# Reshaping a minibinder along the edge of an acetyltransferase

An arginine on a helix of the target, a GNAT family N-acetyltransferase, reached over to the backbone of a 63-residue minibinder, right beside the seam where strands from the two proteins met.

Here was the target: MQTLEIRPAAAADLPAITEIYEHAVRYGTATFELIPPDLDEMTRRFNVLMEGGFPYFVAALEGRVVGYAYAGAYRPRPAYRFTVENSVYLQPAIHRRGVGLKLLQRLIAECEARGYRQMIAVIGDSANAGSIGVHTKCGFQMIGTHPDVGFKFGRWLDTVMMQRALGAGGTTLPAG

And the starting binder: MEEMKLRREQHGDIRYIVVSITYENEEGKEEEIIFHYPEEEFKGKSDEEILEVVREIFEEINR

The predicted pose of the binder on its target:
Amino acid sequence: MQTLEIRPAAAADLPAITEIYEHAVRYGTATFELIPPDLDEMTRRFNVLMEGGFPYFVAALEGRVVGYAYAGAYRPRPAYRFTVENSVYLQPAIHRRGVGLKLLQRLIAECEARGYRQMIAVIGDSANAGSIGVHTKCGFQMIGTHPDVGFKFGRWLDTVMMQRALGAGGTTLPAG
Amino acid sequence: MEEMKLRREQHGDIRYIVVSITYENEEGKEEEIIFHYPEEEFKGKSDEEILEVVREIFEEINR
């Protein structure tokens, strides 16, 4: 029996998270970052998110971290404070048990519990049918595409914008 | 056929509700998934209510 655990990330997970992100930076279009950050920089980014009170999860398959997901501020201006942006990254070889879907759904549930009202997905590139499909299955709707806004691997890349409501969304006013 | 169990664990200052789900995959083999939730997220809910919320999430994922 294989066991998949989805749990809050801890500092001990950061080496594995760094390796997963490095592969995404070097070989994928899901991030437009060009130079992989090292462990010290990834730790700094993690600590900033924790200080901001944002959720950060890992998926561990048989005790080995195979993916991670977190939320952060969509934009820094205070009027955006109820809107988050998600990030999900998986080991390149992971293809069973819907790990990305499970991470994203857990992240959605947590952001709802914390009182956020909207979640944004910014997906690189428009050819990323896997990520678009996972977000659609999680209740995100297509908002639009920003064509040719990224440049990586010698070619222009799009960003796809998707969005879903969290909790009551815009149907009620928040308490703050 | 899925089987769900709920327990509580303390990790640092946060108490978690830990839900394990054992189910058959598409190949007929048993698999387990474990979720961790801060207990405060389910304040005022019974264990049965918590399991129903988590069951709905799990069934959506496995459709």

That arginine was the target's Arg106. Next to it, the binder's third strand paired with the target's N-terminal stretch, with backbone hydrogen bonds running from binder Glu32, Ile34 and His36 to target Gln2, Leu4 and Ile6. Each variant was compared with the parent, meaning the best design up to that point. All the structures and binding effects came from calculation, and none from experiment.

## N62Q

The first replacement lengthened Asn62, in the binder's tail, which only grazed target Lys102. Predicted binding was essentially unchanged, and the parent stayed. Glutamine made the same glancing contact, probably too peripheral to matter.

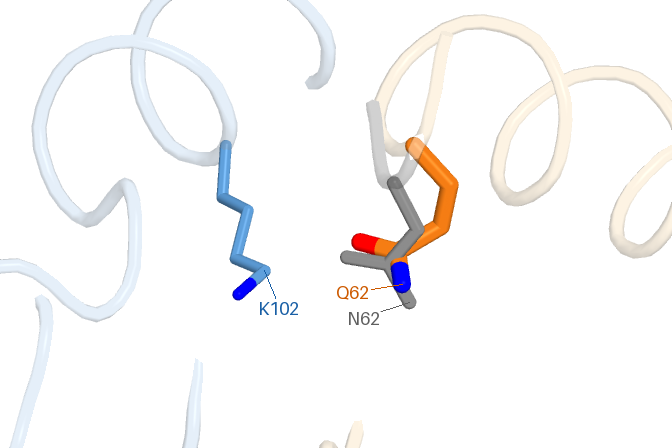
N62Q beside target Lys102, with the old side chain gray, the new one orange and target residues blue. Dashes in these pictures mark polar contacts in a single prediction; only those that persist from model to model count as bonds in the text.

## E32W/R63A

The binder's Glu32 lay against target Met1 and Thr3 and hydrogen-bonded to the threonine, while its terminal Arg63 brushed target Lys137. Replacing both was predicted to be harmful, and the pair was dropped. The variant could not be placed on the target with confidence. A bulky tryptophan may have disturbed the strand pairing, but neither replacement was tested alone.

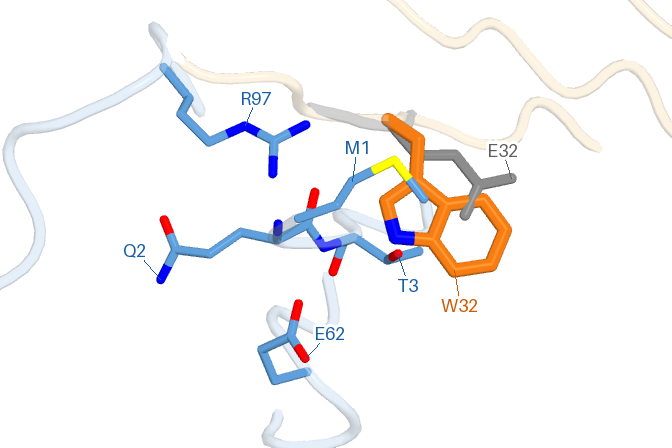
E32W laid onto the parent's pose, with target Met1, Gln2, Thr3, Glu62 and Arg97.

## I57F

Over on the binder's helix, Ile57 scarcely reached target Gln105 and Ala109. With phenylalanine there, predicted affinity increased greatly, and this variant became the parent. The ring settled against target Gln105, Arg106 and Ala109, although binder Ile61 lost touch with target Leu101 and Lys102. The larger side chain probably filled a gap between the helices, covering the alanine and the nonpolar stems of its neighbours.

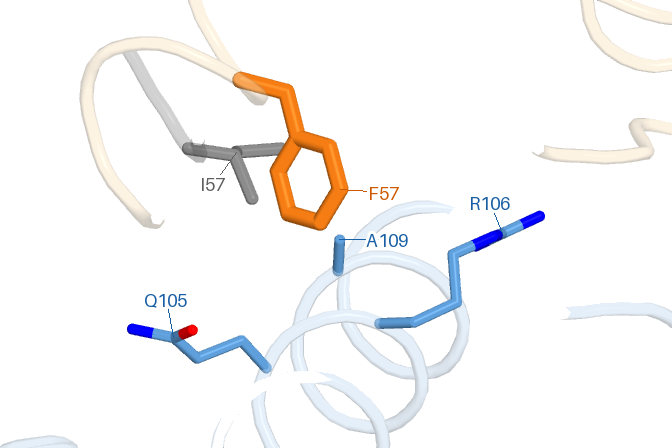
I57F with target Gln105, Arg106 and Ala109.

## E32L

Back on the pairing strand, leucine replaced binder Glu32, the neighbour of target Met1 and hydrogen-bond partner of Thr3. This variant was predicted to bind more weakly and was set aside. Leucine preserved the packing and the backbone pairing, but its side chain could not hydrogen-bond to Thr3, the likely source of the loss.

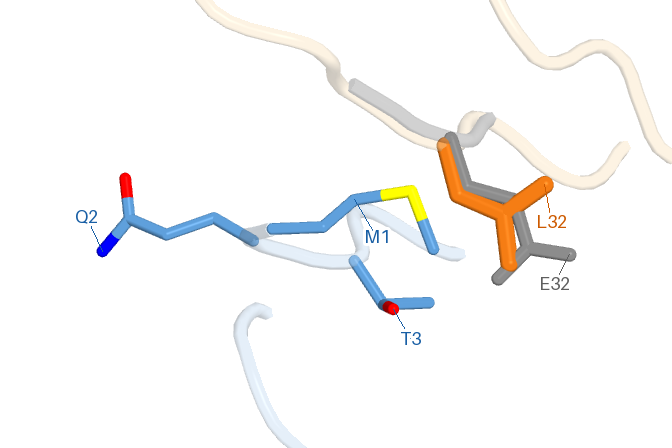
E32L with target Met1, Gln2 and Thr3.

## E31A

Next door, the binder's Glu31 formed a salt bridge with target Arg97. Trimming it to alanine was predicted to be harmless, though the parent was retained. The bridge vanished, alanine merely skimmed target Met1 and Gln2, and binder Glu41 gained contact with target Ala113. Surface salt bridges often add little because water competes for both charges, which may have applied here.

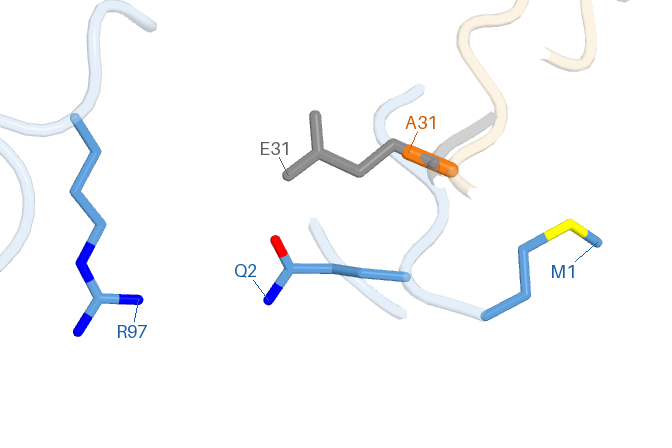
E31A with target Met1, Gln2 and Arg97.

## E30Q/H36W

These replacements sat toward opposite ends of the binder's pairing strand. Glu30 rested on target Met1, while His36 lay across target Glu5, Arg7 and Pro8 and hydrogen-bonded to Glu5. Predicted binding was improved, and both were carried forward.

Gln30 and Trp36 kept their predecessors' contacts, including the bonds from the backbone at 36 to target Ile6 and Arg106, while binder Phe35 slipped off Arg106. The broader indole ring may have covered its patch more fully, but the credit belonged to the pair.

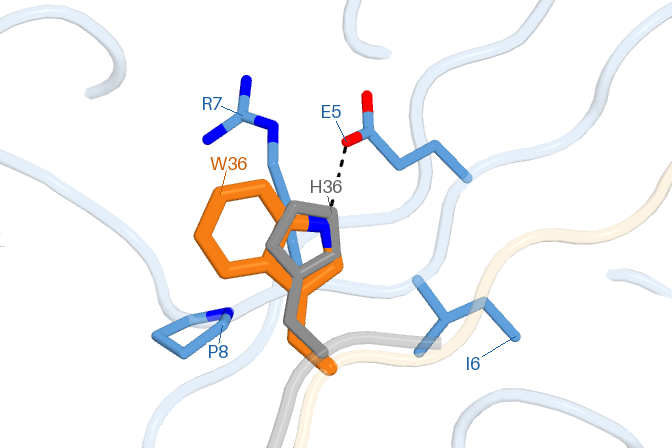
H36W with target Glu5, Ile6, Arg7 and Pro8.

## F35S

Binder Phe35 leaned on target Ile6 from the pairing strand. With serine in its place, predicted affinity decreased, so phenylalanine stayed. Serine hardly reached Ile6, binder Ile33 lost target Leu4, and binder Phe57 lost target Arg106. The ring seemed both to cover a hydrophobic spot and to brace its neighbours.

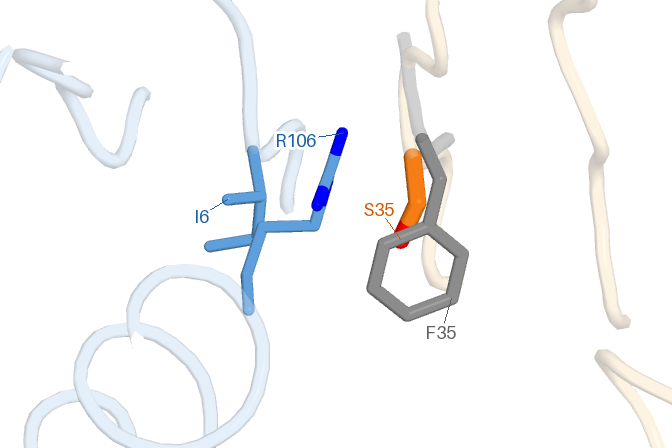
F35S with target Ile6 and Arg106.

## Q30R/F57E

Here charges replaced binder Gln30, which touched target Met1, and binder Phe57, which covered target Gln105, Arg106 and Ala109. Predicted binding was reduced, and the parent stood. Arg30 only brushed Met1 and Gln2 of the target, and Glu57 traded the ring's packing for a salt bridge to Arg106. That was plausibly a poor exchange, although Arg30 may have contributed.

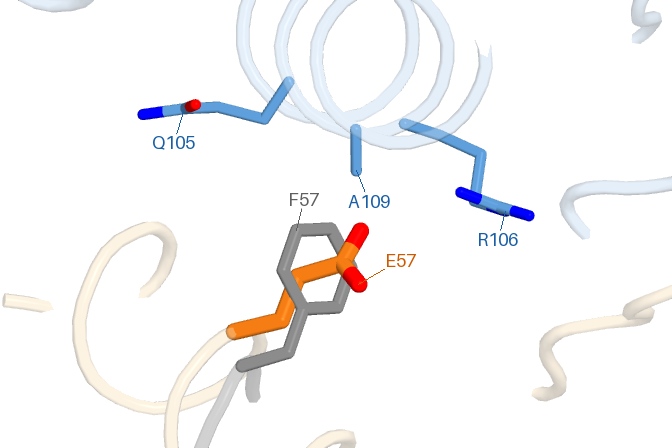
F57E with target Gln105, Arg106 and Ala109.

## Y37W

Farther along the binder's third strand, Tyr37 lay against target Arg106. The tryptophan variant was predicted to bind more tightly, and it took over as parent. Trp37 met the same arginine, and binder Phe35 regained its contact there. Arginine's flat, charged tip and long stem both suit aromatic faces, so a larger ring probably enclosed it better.

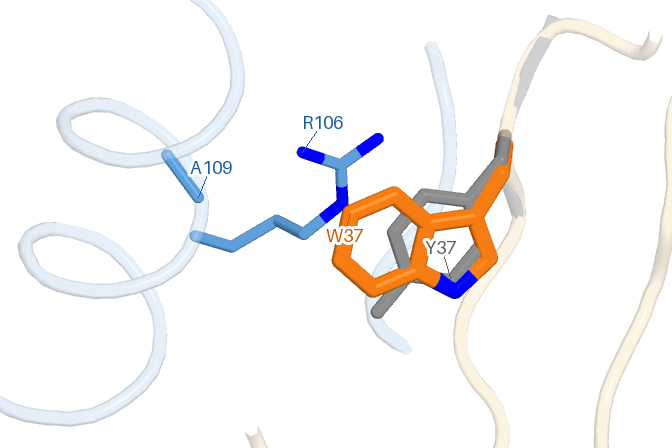
Y37W with target Arg106 and Ala109.

## E41Q

In a binder loop, Glu41 touched target Ala113 and sat near another negative charge, target Glu110. Switching to glutamine left predicted affinity about the same, and the replacement was not kept. Gln41 held on to Ala113 and hydrogen-bonded to Glu110, suggesting that the original repulsion had cost little.

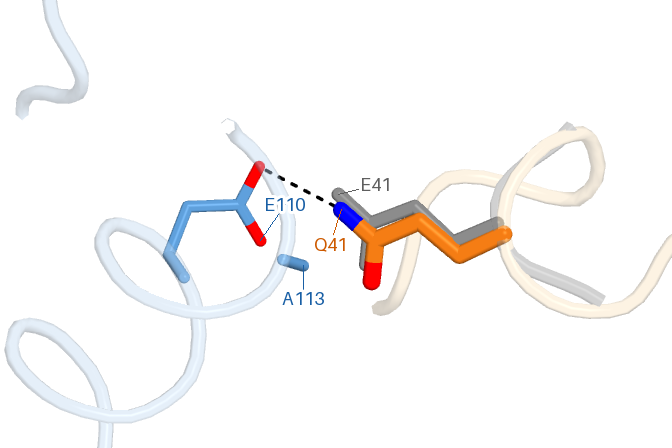
E41Q with target Glu110 and Ala113.

## E32D

This replacement kept the charge of binder Glu32 but shortened the side chain that met target Met1 and Thr3. It was predicted to be harmful and was discarded. Aspartate still touched both, yet lost the hydrogen bond to Thr3 and the backbone pairing with target Gln2. Elsewhere, binder Ile61 gained a backbone hydrogen bond to target Gln105. Taken with the leucine result, this suggested that position 32 needed reach as well as a polar tip.

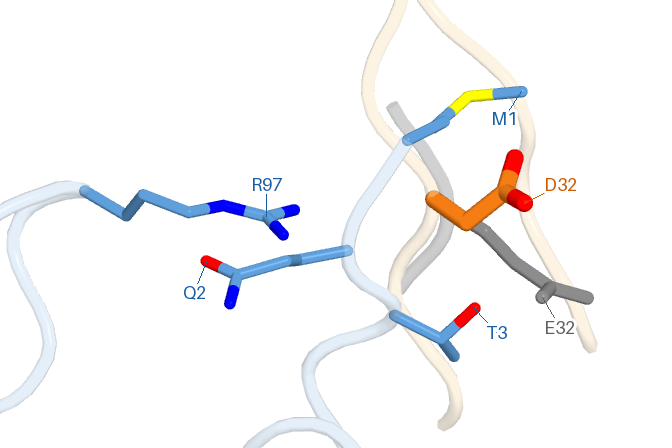
E32D with target Met1, Gln2, Thr3 and Arg97.

## W36H/E41D

Binder Trp36, spread over target Glu5, Arg7 and Pro8, went back to histidine, while binder Glu41, on target Ala113, was shortened. Predicted affinity decreased, and neither replacement survived. His36 kept the same partners, whereas Asp41 lost Ala113 and remained near target Glu110. Binder Trp37 and Pro38 picked up target Ala109 and Glu110, respectively. The smaller ring, the shorter acid or both could have been responsible.

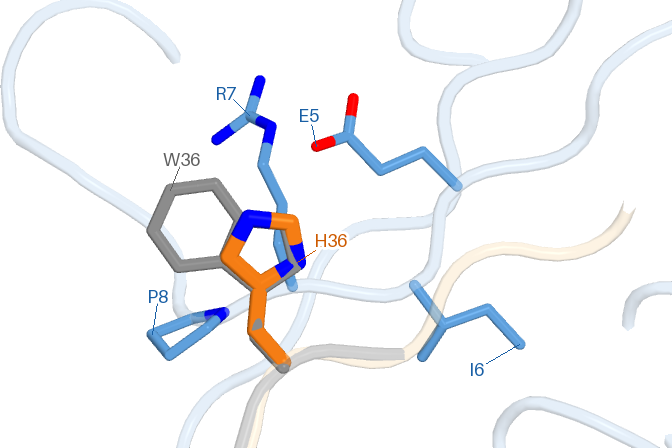
W36H with target Glu5, Ile6, Arg7 and Pro8.

## W36Q

Then binder Trp36 was replaced on its own, putting glutamine where the ring had covered target Glu5, Arg7 and Pro8. Predicted binding was sharply reduced, so tryptophan remained. Gln36 still touched Arg7 and hydrogen-bonded to Glu5 and Arg106, but it lost the packing against Glu5 and Pro8 and the backbone pairing with target Ile6. A new salt bridge from binder Glu31 to target Arg96 did not compensate. A ring here apparently helped hold the strands together.

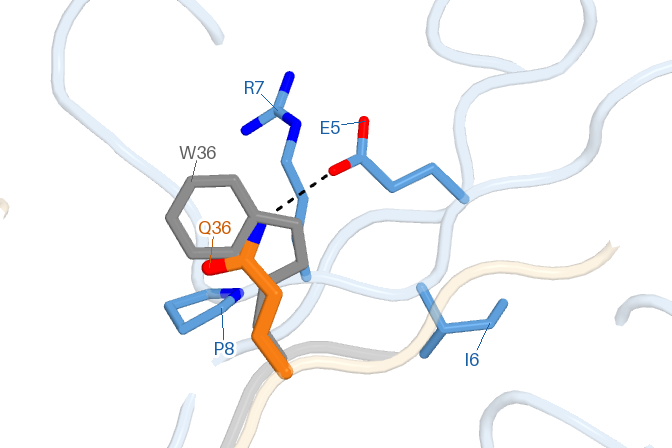
W36Q with target Glu5, Ile6, Arg7 and Pro8.

## T22I

On the binder's second strand, Thr22 made only faint contact with target Met1. Isoleucine left predicted binding effectively unchanged and was not adopted. It did nestle against Met1, and binder Trp37 reached target Ala109, but a chain terminus is often mobile and perhaps offered little to grip.

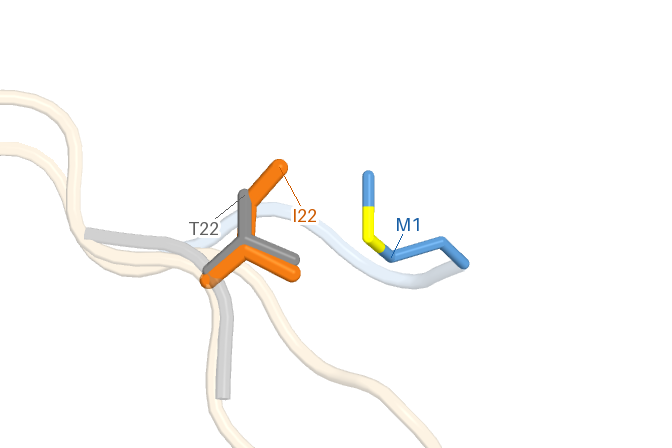
T22I with target Met1.

## Y16R/I61L

Tyr16, also on the binder's second strand, rested against target Pro8, and Ile61, on the binder's helix, met target Gln105. With both replaced, the variant was predicted to bind far more weakly, and the parent was kept.

Arg16 found no lasting partner on the target, whereas Leu61 touched Lys102 as well as Gln105. Binder Ile33 gained target Ile6, and binder Glu41 lost target Ala113. Aromatic rings sit well on proline, so losing the tyrosine was the likelier cause, though it was never isolated.

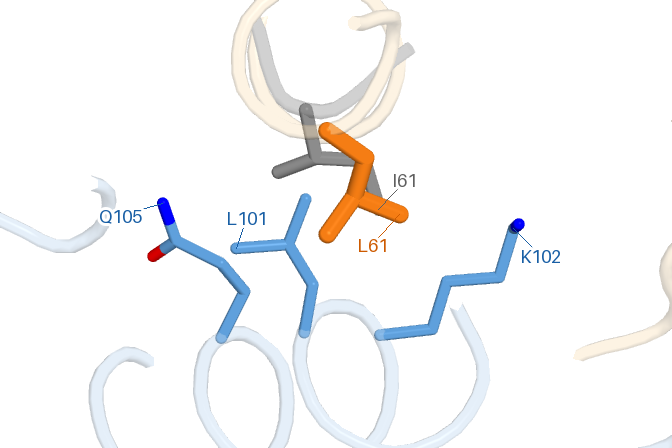
I61L with target Leu101, Lys102 and Gln105.

## E41A/I61V

Smaller side chains replaced binder Glu41, beside target Glu110 and Ala113, and binder Ile61, against target Gln105. Predicted binding was reduced, and the variant was left behind. Ala41 made no consistent target contact, Val61 touched target Lys102 and Gln105, and binder Pro38 gained Glu110. Losing Ala113 would fit the aspartate and glutamine results at 41, but the valine could also have been at fault.

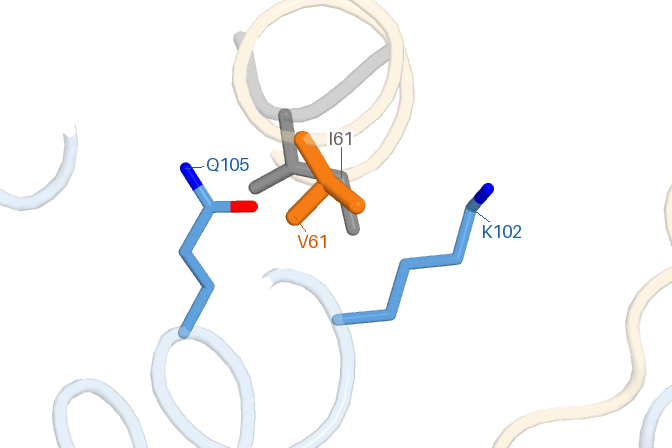
I61V with target Lys102 and Gln105.

## E30Q/H36W/Y37W/I57F

The best design overall carried these four replacements. It was predicted to bind far more tightly than the starting binder, with a confidently modelled interface.

Its sequence was: MEEMKLRREQHGDIRYIVVSITYENEEGKQEEIIFWWPEEEFKGKSDEEILEVVREFFEEINR

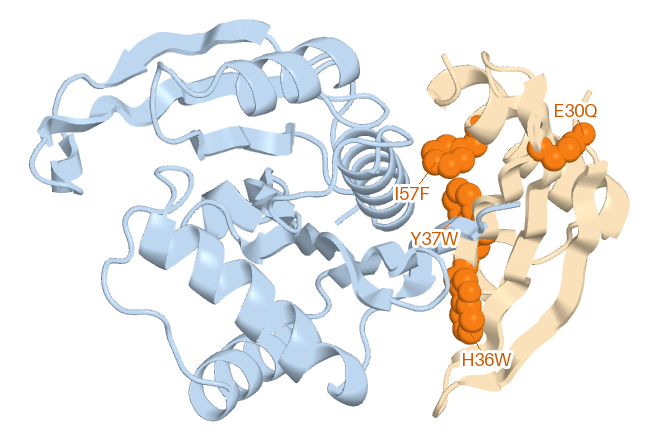
The whole final complex, with the target pale blue, the binder pale orange and the side chains of E30Q/H36W/Y37W/I57F as orange spheres.

So what did this target want? The predictions favored a binder strand paired with its N-terminal edge through positions 32, 34 and 36, and aromatic side chains around target Arg106: phenylalanine at binder positions 35 and 57, and tryptophan at 37. They favored a ring at binder position 36, tryptophan in the best design, over target Glu5, Arg7 and Pro8, and glutamate at 32, long and polar enough to hydrogen-bond to target Thr3. Less certainly, because the losses came from paired replacements, they favored keeping the binder's Tyr16 and Ile61, and a residue at 41 that reached target Ala113.

The things to avoid in the binder were a shorter or nonpolar side chain at 32, and trading the interface rings for nonaromatic polar or charged residues, even where a salt bridge was on offer. Binder positions 22, 31 and 62 tolerated the replacements tried, with no clear predicted gain.